Student: The site I'm looking at has a tryptophan in a loop, flanked by arginines. It belongs to a putative pterin-4-alpha-carbinolamine dehydratase from Actinomycetes.

The target sequence is: MAESRTPLDDGTIQTRLDELPDWHGDRSGITRVVELPSFPEAIAVVDAVAQVAEEMDHHPDIDIRWRTLTFHNVTYTENAVTALDLELARRIDDVVARHSG

The starting antibody Fv is: VH: DVQLQESGPSLVKPSQTLSLTCSVTGDSVTRDIWSWIRKFPGNRLEYMGFVGDDDYTEYNPSLKSRISITRDTSKNQYYLDLNSVTTEDTATYYCANDQDGYWGQGTLVTVSA VL: DIVLTQSPATLSVTPGNSVSLSCRASQSVRHYLHWYQQKSHESPRLLIKYTYLRVSGIPSRFSGSGSGTDFTLSINSVETEDFGMYFCQQSDLAPFTFGGGTKLEIK

The two are predicted to dock like this:
């Protein structure tokens, strides 16, 4: 089944975030901050997340400050968090886990 | 383990230059951001500035005409020079690595005639 | 310069109770807001960086929340070693600035 692009309500989002403890936010967007051991490792994570985003045709905002990454997920066409944003968050968590050891 | 240690004079006369050294062990000053922060009497903290990659510096505008932060990668040290000090520069001076939150023990510098 | 206003200036609490410390920025600092603890005769100790990220070795009773201009440090079940000064600091826009601090003391 294709992921829905329908805006989720705050109650649904908070329930889903209980399963994504490193992600924070509400209907306006969800955010994870992660720090990698080095700048090259941070860039490797960005590259891996880029592959995920292209596969999903759904992309996060990425902020890189030295070896600290910020991922921000929202569906801009809906100006709201959707199921795609939550699935992207899950996929980003998998990438981070592989690079955190 | 990363350790930072400030060294320099504890007493400086007005109009002189305050020069401090931060010695770093357990990490290299060639990467990340290395900063100077001071704490005035009364618990007010002021971020003075930093040095980072390729000797890029950023200084608090209130100090920009008087401050210089430099590093010596061969000694794994970085430095604070604060020109033309007044009694208002009396503070505890800390060196710090912002990314990991490591601070030195701090050194009290008193500016008085 | 971005002004960070911390409240209350002093917070008295009985060990075992929970508290929240406030930091308000004069303009948005997005998520670039950090929390430090400083006990008497010690250097500041970084607790939380980037609003949410607890530094390694910091007990889980410390947590951060907020965004934009309003930020909170929460301490669940305060312990006797938690008393001291707490500062927020922003790194979104130079010059980076600190708040005036909140003193956490035993009631």
């Amino acid at each position: 089944m294709a992921e829905s692009r329908t805006p989720l309500d705050d109650g649904t989002i908070q329930t889903r975030l209980d399963e994504l403890p490193d992600w924070h936010g509400d209907r306006s967007g969800i955010t994870r901050v992660v720090e990698l051991p080095s700048f090259p490792e941070a860039i490797a994570v960005v590259d891996a997340v880029a592959q995920v985003a292209e596969e999903m045709d759904h992309h996060p905002d990425i902020d890189i400050r030295w070896r600290t990454l910020t991922f921000h997920n929202v569906t801009y066409t809906e100006n709201a968090v959707t199921a795609l944003d939550l699935e992207l968050a899950r996929r980003i968590d998998d990438v981070v886990a592989r690079h955190s050891g | 383990d990363v350790q930072l240690q400030e060294s320099g004079p504890s007493l400086v006369k007005p109009s002189q230059t305050l020069s401090l050294t931060c010695s770093v062990t357990g990490d290299s000053v060639t990467r990340d951001i290395w900063s100077w922060i001071r704490k005035f009497p009364g618990n007010r903290l002021e971020y003075m500035g930093f040095v980072g990659d390729d000797d890029y510096t950023e200084y608090n505008p209130s100090l920009k005409s008087r401050i210089s932060i430099t590093r010596d990668t061969s000694k794994n040290q970085y430095y604070l020079d604060l020109n033309s000090v007044t009694t208002e520069d009396t503070a505890t001076y800390y060196c710090a690595n912002d990314q990991d939150g490591y601070w030195g023990q701090g050194t009290l510098v008193t500016v008085s005639a | 310069d971005i002004v960070l206003t911390q409240s209350p200036a002093t917070l008295s609490v009985t060990p075992g109770n929970s508290v929240s410390l406030s930091c308000r920025a004069s303009q948005s600092v997005r998520h670039y807001l950090h929390w430090y603890q400083q006990k008497s005769h010690e250097s500041p100790r970084l607790l939380i960086k980037y609003t949410y990220l607890r530094v390694s070795g910091i007990p889980s009773r410390f947590s951060g929340s907020g965004s934009g201009t309003d930020f909170t440090l929460s301490i669940n079940s305060v312990e006797t070693e938690d008393f001291g000064m707490y500062f927020c600091q922003q790194s979104d826009l130079a010059p980076f600035t600190f708040g005036g601090g909140t003193k956490l003391e035993i009631k």

Tutor: That is Trp66, between Arg65 and Arg67. Nearby strands carry His24, Thr31, Val33, Glu35, Asp63, Thr68 and Thr70. Numbering is sequential along each chain; binder residues are marked VH or VL, and the rest are the target's. Every structure and binding outcome here is computed rather than measured. Each round is compared with the baseline, the best design so far.

Student: Would ordering VL Y52P with VL D92N give me a better binder?

Tutor: No, a far worse one, by prediction. VL Tyr52, in CDR-L2, rests against His24, while VL Asp92 only grazes Arg65. The variant has no reliable pose. Proline removes an aromatic ring and constrains the backbone, and asparagine removes a charge, but their effects can't be separated.

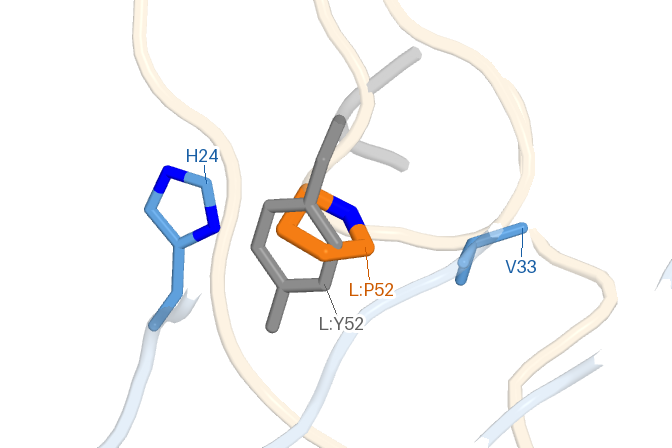
VL Y52P near His24 and Val33, with the old side chain gray, the new one orange and target residues blue. Throughout, dashed lines are the polar contacts of just the one model drawn; the discussion ignores those that don't recur across predictions.

Student: Is VL Y52T alone worse at binding than the baseline?

Tutor: Yes, it is predicted to be far worse, and the model can't place it with confidence. This single change shows that the position matters. Threonine keeps a hydroxyl but is short, so I infer that what it lacks is the broad ring lying against His24.

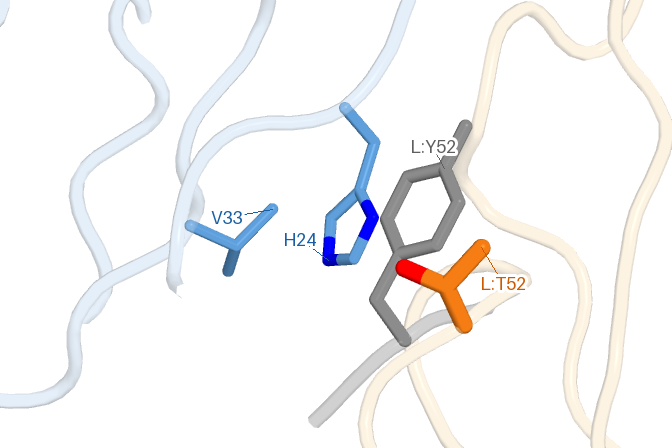
VL Y52T beside His24 and Val33.

Student: I'd welcome your opinion on whether VL H31L with VL Y32I pushes affinity up or down.

Tutor: Down, in the prediction. In CDR-L1, VL His31 touches Thr70 and hydrogen-bonds to it, while VL Tyr32 bonds to Asp63 and lies against Arg65. Leucine and isoleucine offer neither polar groups nor flat rings. No dependable pose emerges, and either mutation could be responsible.

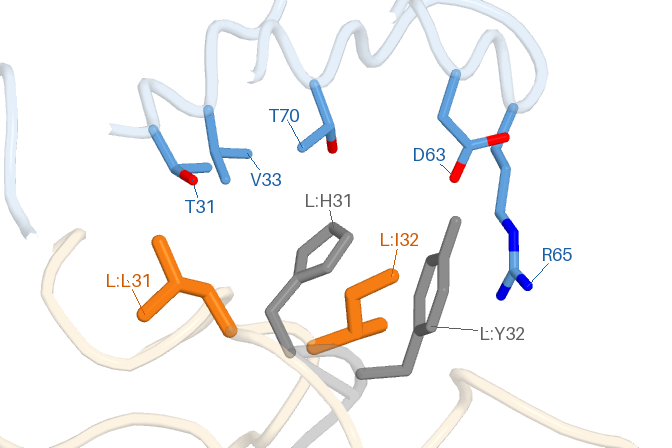
VL H31L and VL Y32I with Thr31, Val33, Asp63, Arg65 and Thr70.

Student: In what direction, if any, would VL D92E move binding?

Tutor: Predicted binding stays about where it is. The longer glutamate, in CDR-L3, forms a salt bridge with Arg65, which aspartate only brushes. Elsewhere VH Asp32 settles against Trp66, but VH Ile33 leaves it, and VH Gln99 stops leaning on Arg67. These shifts may cancel, and we keep the starting design.

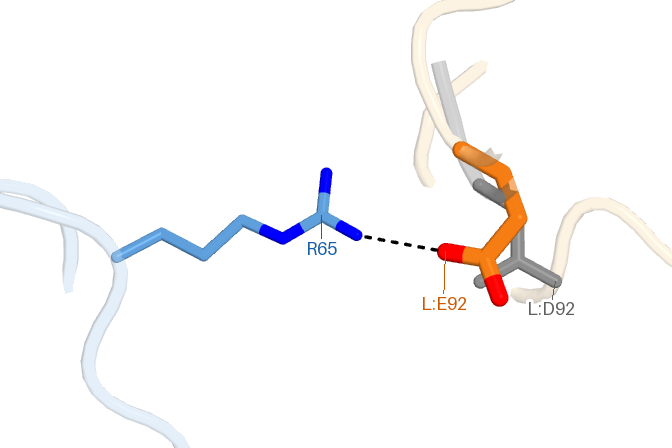
VL D92E next to Arg65.

Student: Will the target be bound less tightly after VL K49H and VL Y52S?

Tutor: Yes, far less tightly, the model predicts. VL Lys49, a framework residue, makes a salt bridge with Glu35 that a shorter, mostly neutral histidine is unlikely to keep. Serine also removes the ring facing His24. Both losses are plausible causes, though the pose is too uncertain to check.

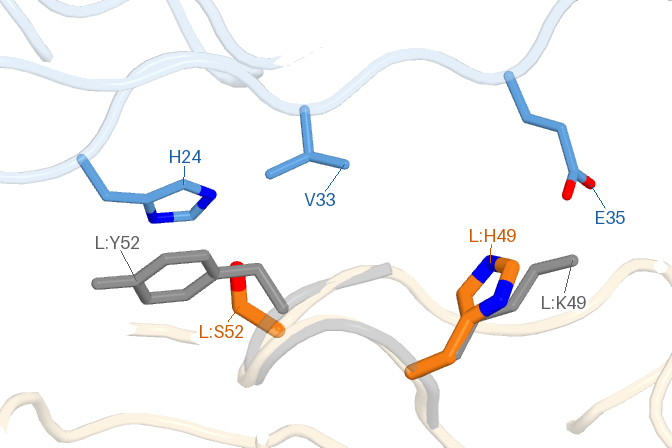
VL Y52S and VL K49H, laid onto the earlier design's pose, with His24, Val33 and Glu35.

Student: Would VH T30S give me a better binder?

Tutor: No, the prediction is an equivalent one. Neither threonine nor serine at this CDR-H1 position has a lasting contact with the target, so dropping a methyl group probably matters little. VH Gln99 loses its packing against Arg67 at no evident cost. The baseline stands.

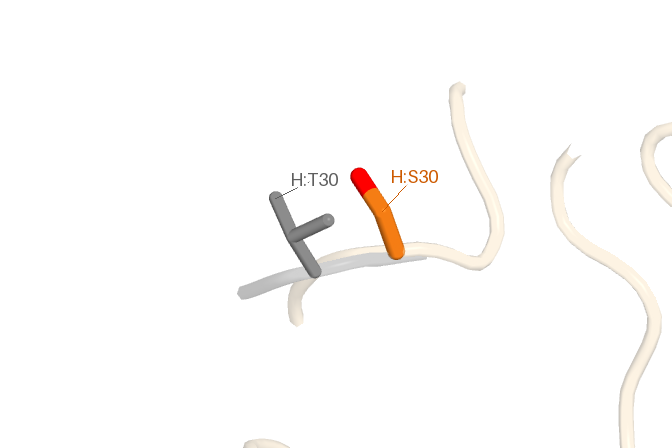
VH T30S, with no target residue close enough to draw.

Student: Is the variant with VL Y32Q and VL S91K worse than the baseline?

Tutor: Yes, much worse in the model, with no trustworthy pose. VL Ser91 hydrogen-bonds to Arg65, partly through backbone, and VL Tyr32 covers the same arginine. Glutamine gives up that ring, while lysine puts a positive charge near another. Either could spoil the fit around Arg65.

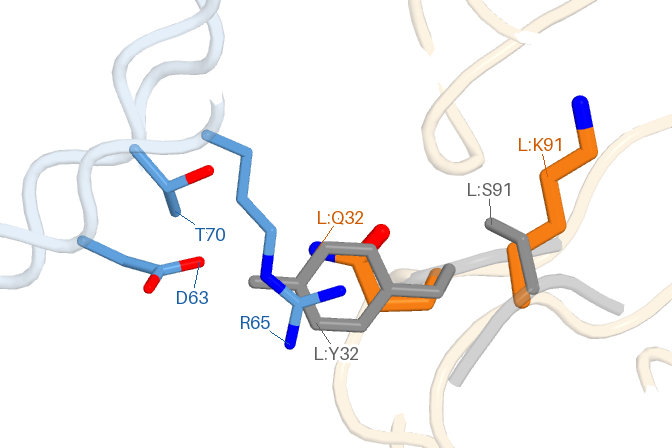
VL Y32Q and VL S91K among Asp63, Arg65 and Thr70.

Student: Do VH D53N and VL Y32R together push affinity up or down?

Tutor: Sharply down, as predicted, and the binding geometry is unresolved. VH Asp53, in CDR-H2, sits against Trp66, and asparagine keeps its size without its charge. Arginine in place of VL Tyr32 could in principle pair with Asp63, but it might also repel Arg65. Neither mutation is isolated here.

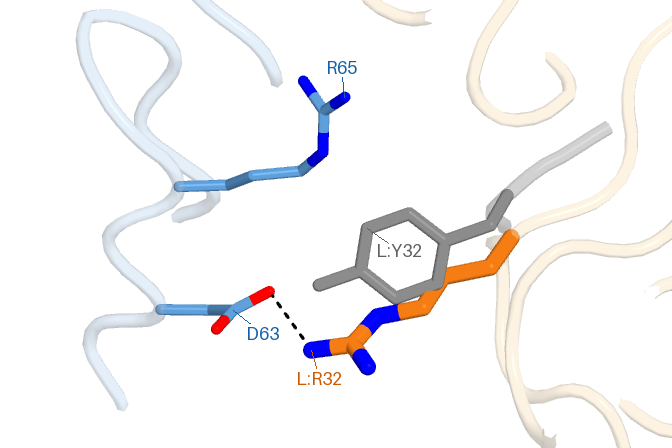
VL Y32R near Asp63 and Arg65.

Student: Which way, if any, would VH D32S with VL L53P move binding?

Tutor: A long way downward, by computation. VH Asp32, in CDR-H1, forms a salt bridge with Arg67, which serine cannot do. VL Leu53 only skims Val33 and Glu35, but proline there could distort CDR-L2 right beside VL Tyr52. With no credible pose, both ideas remain inferences.

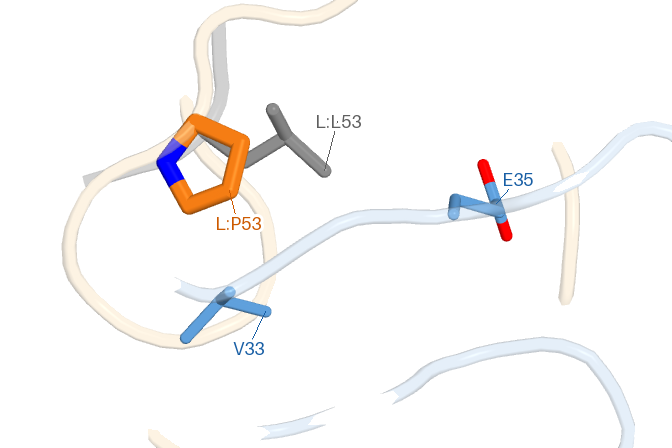
VL L53P beside Val33 and Glu35.

Student: Will the target be held less tightly after VH D53M and VL Y52L?

Tutor: Yes, the expected binding is weaker, and the placement is uncertain. Methionine replaces the acid against Trp66, and leucine replaces the ring against His24. Hydrophobic character alone may not be enough at VL position 52, although the VH mutation could share the blame.

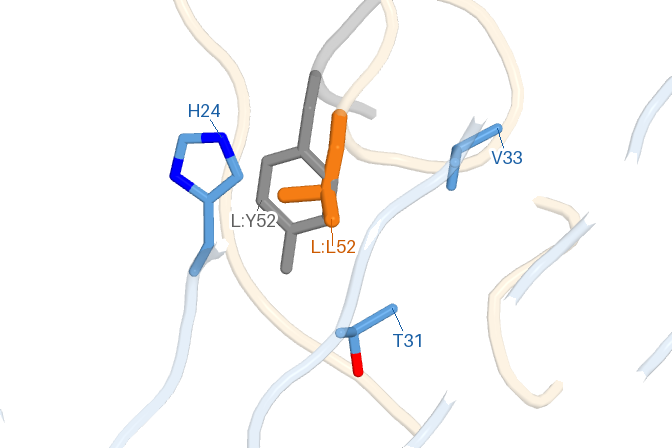
VL Y52L with His24, Thr31 and Val33.

Student: Would ordering VH D32N with VL L53I get me a better binder?

Tutor: No, a worse one is predicted, again without a settled pose. Asparagine resembles VH Asp32 in shape but cannot make its salt bridge with Arg67. Isoleucine merely shifts a branch at the edge of Val33 and Glu35. I suspect the lost charge, though this pair doesn't prove it.

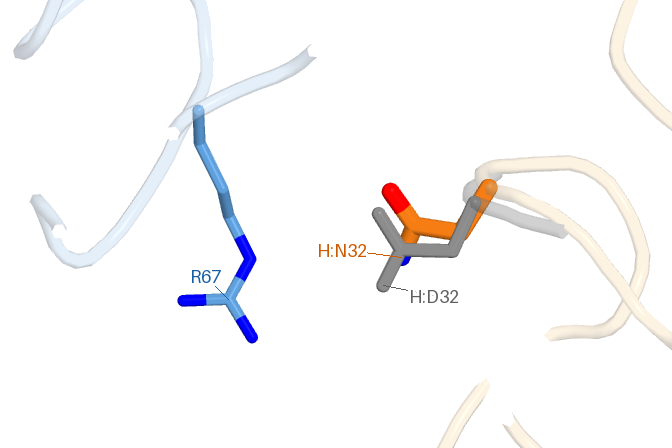
VH D32N, laid onto the earlier design's pose, near Arg67.

Student: Is the variant with VL Y32W and VL Y52W worse at binding than the baseline?

Tutor: No, it is predicted to be better, and it becomes the baseline. VL Trp32 gives up tyrosine's hydrogen bond to Asp63 but lies against Thr68 as well as Arg65. VL Trp52 keeps His24 and extends to Thr31. Around them, VL Arg30 gains a salt bridge with Asp63, VL His31 meets Val33, and VL Tyr50 hydrogen-bonds to Glu35. Larger rings probably cover these strands more fully, but the credit belongs to the pair.

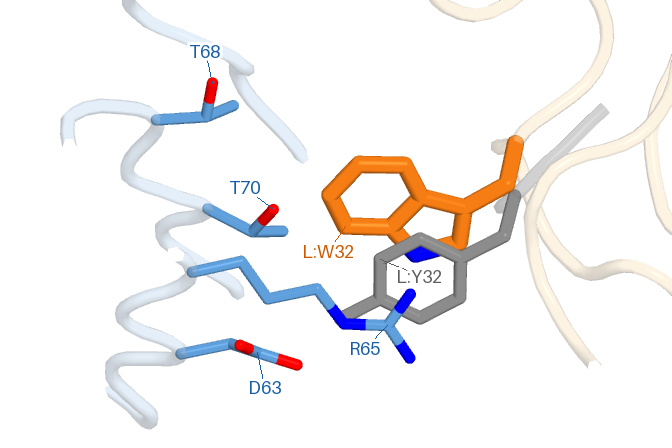
VL Y32W with Asp63, Arg65, Thr68 and Thr70.

Student: What is your opinion of VL R30I: does affinity go up or down?

Tutor: Up, the model says, so we carry it forward. VL Arg30, in CDR-L1, pairs with Asp63 but also sits close to the positive Arg65. Isoleucine makes only glancing contact with Arg65, and the backbone hydrogen bond between VL Ser91 and that arginine goes too. Relief of the repulsion seems to outweigh both the lost salt bridge and the lost bond.

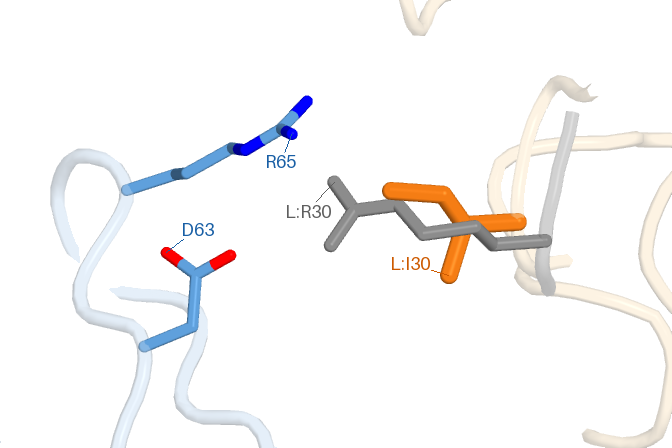
VL R30I near Asp63 and Arg65.

Student: In what direction, if any, would VH I33M with VH G52M move binding?

Tutor: Upward in the prediction, and both join the baseline. VH Ile33 lies against Trp66, whereas its methionine replacement has no consistent contact in this model. VH Met52 now reaches Trp66 from CDR-H2, where glycine has no side chain to offer. Flexible, sulfur-containing methionine suits an indole ring, but the contact is handed over rather than added, so it doesn't fully explain the gain.

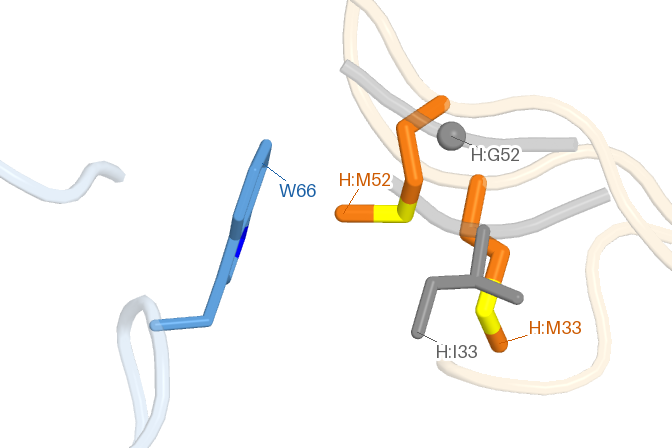
VH I33M and VH G52M around Trp66.

Student: Will the target be bound less tightly after VH D53E and VL L53I?

Tutor: No, more tightly, by prediction, and we keep both. By now VH Asp53 hardly reaches Trp66; the longer glutamate presses against it and forms a hydrogen bond. VL Ile53 meets Val33, where leucine has no lasting contact, and VH Gln99 rests on Arg67 again. VL L53I also appears in the weaker variant with VH D32N, so its partner or the surrounding design evidently matters.

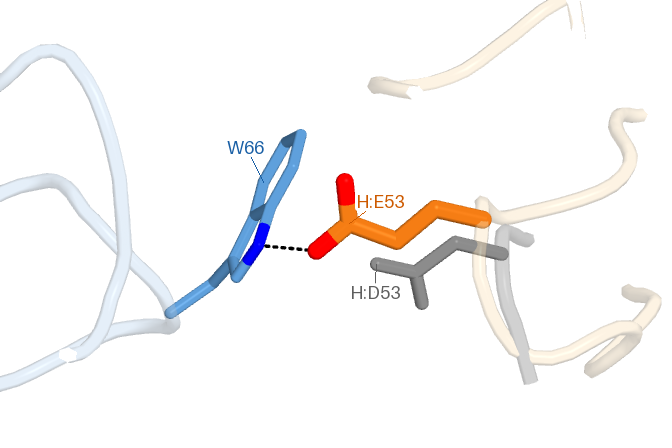
VH D53E next to Trp66.

Student: Would ordering VH M33R give me a better binder than I have now?

Tutor: No, an equivalent one is expected. In the current baseline VH Met33 does touch Trp66, and so does arginine. VH Asp100 gains a salt bridge with Arg67, but VH Glu53 loses its bond and packing with Trp66, and VH Gln99 slips off Arg67. It looks like an even trade, so methionine stays.

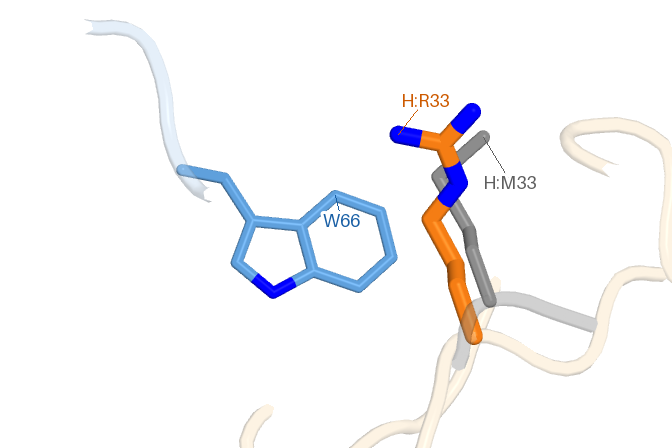
VH M33R beside Trp66.

Student: Which design comes out best overall?

Tutor: The one with VH I33M, G52M and D53E, plus VL R30I, Y32W, Y52W and L53I. It is predicted to bind far better than the start, with a confidently modelled interface.

Its sequence is: VH: DVQLQESGPSLVKPSQTLSLTCSVTGDSVTRDMWSWIRKFPGNRLEYMGFVMEDDYTEYNPSLKSRISITRDTSKNQYYLDLNSVTTEDTATYYCANDQDGYWGQGTLVTVSA VL: DIVLTQSPATLSVTPGNSVSLSCRASQSVIHWLHWYQQKSHESPRLLIKYTWIRVSGIPSRFSGSGSGTDFTLSINSVETEDFGMYFCQQSDLAPFTFGGGTKLEIK

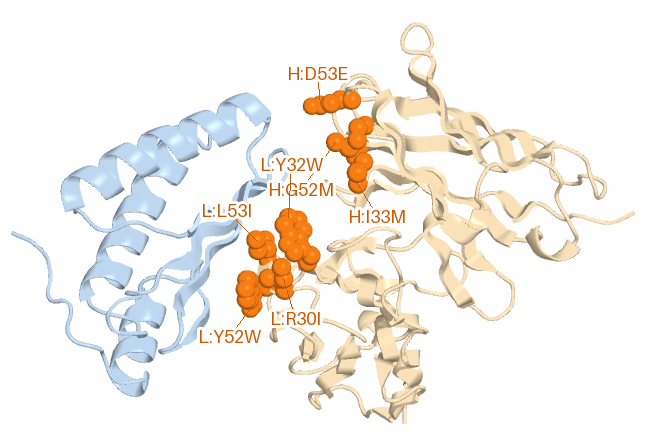
The whole final complex, with the target pale blue, the binder pale orange and side chains that differ from the start as orange spheres.

Student: So what does this target want from a binder?

Tutor: The predictions favor large aromatic side chains at VL positions 32 and 52, with tryptophans covering Arg65 and Thr68 at one and His24 and Thr31 at the other. They favor surrounding Trp66 with long side chains: methionines at VH 33 and 52, and a hydrogen-bonding glutamate at VH 53. VL Ile53 adds a hydrophobic contact with Val33.

The best model also matches the target's charges, with VH Asp32 at Arg67, VL Asp92 at Arg65 and VL Lys49 at Glu35. VL Tyr50 and VH Gln99 hydrogen-bond to Glu35, and VL His31 to Thr70, though none of these three is varied alone.

The predictions disfavor a small side chain at VL 52 and prefer isoleucine to arginine at VL 30, near Arg65. More tentatively, since the evidence comes from paired mutations, they argue against losing the ring at VL 32, neutralizing VH Asp32, placing lysine at VL 91 or putting proline into CDR-L2.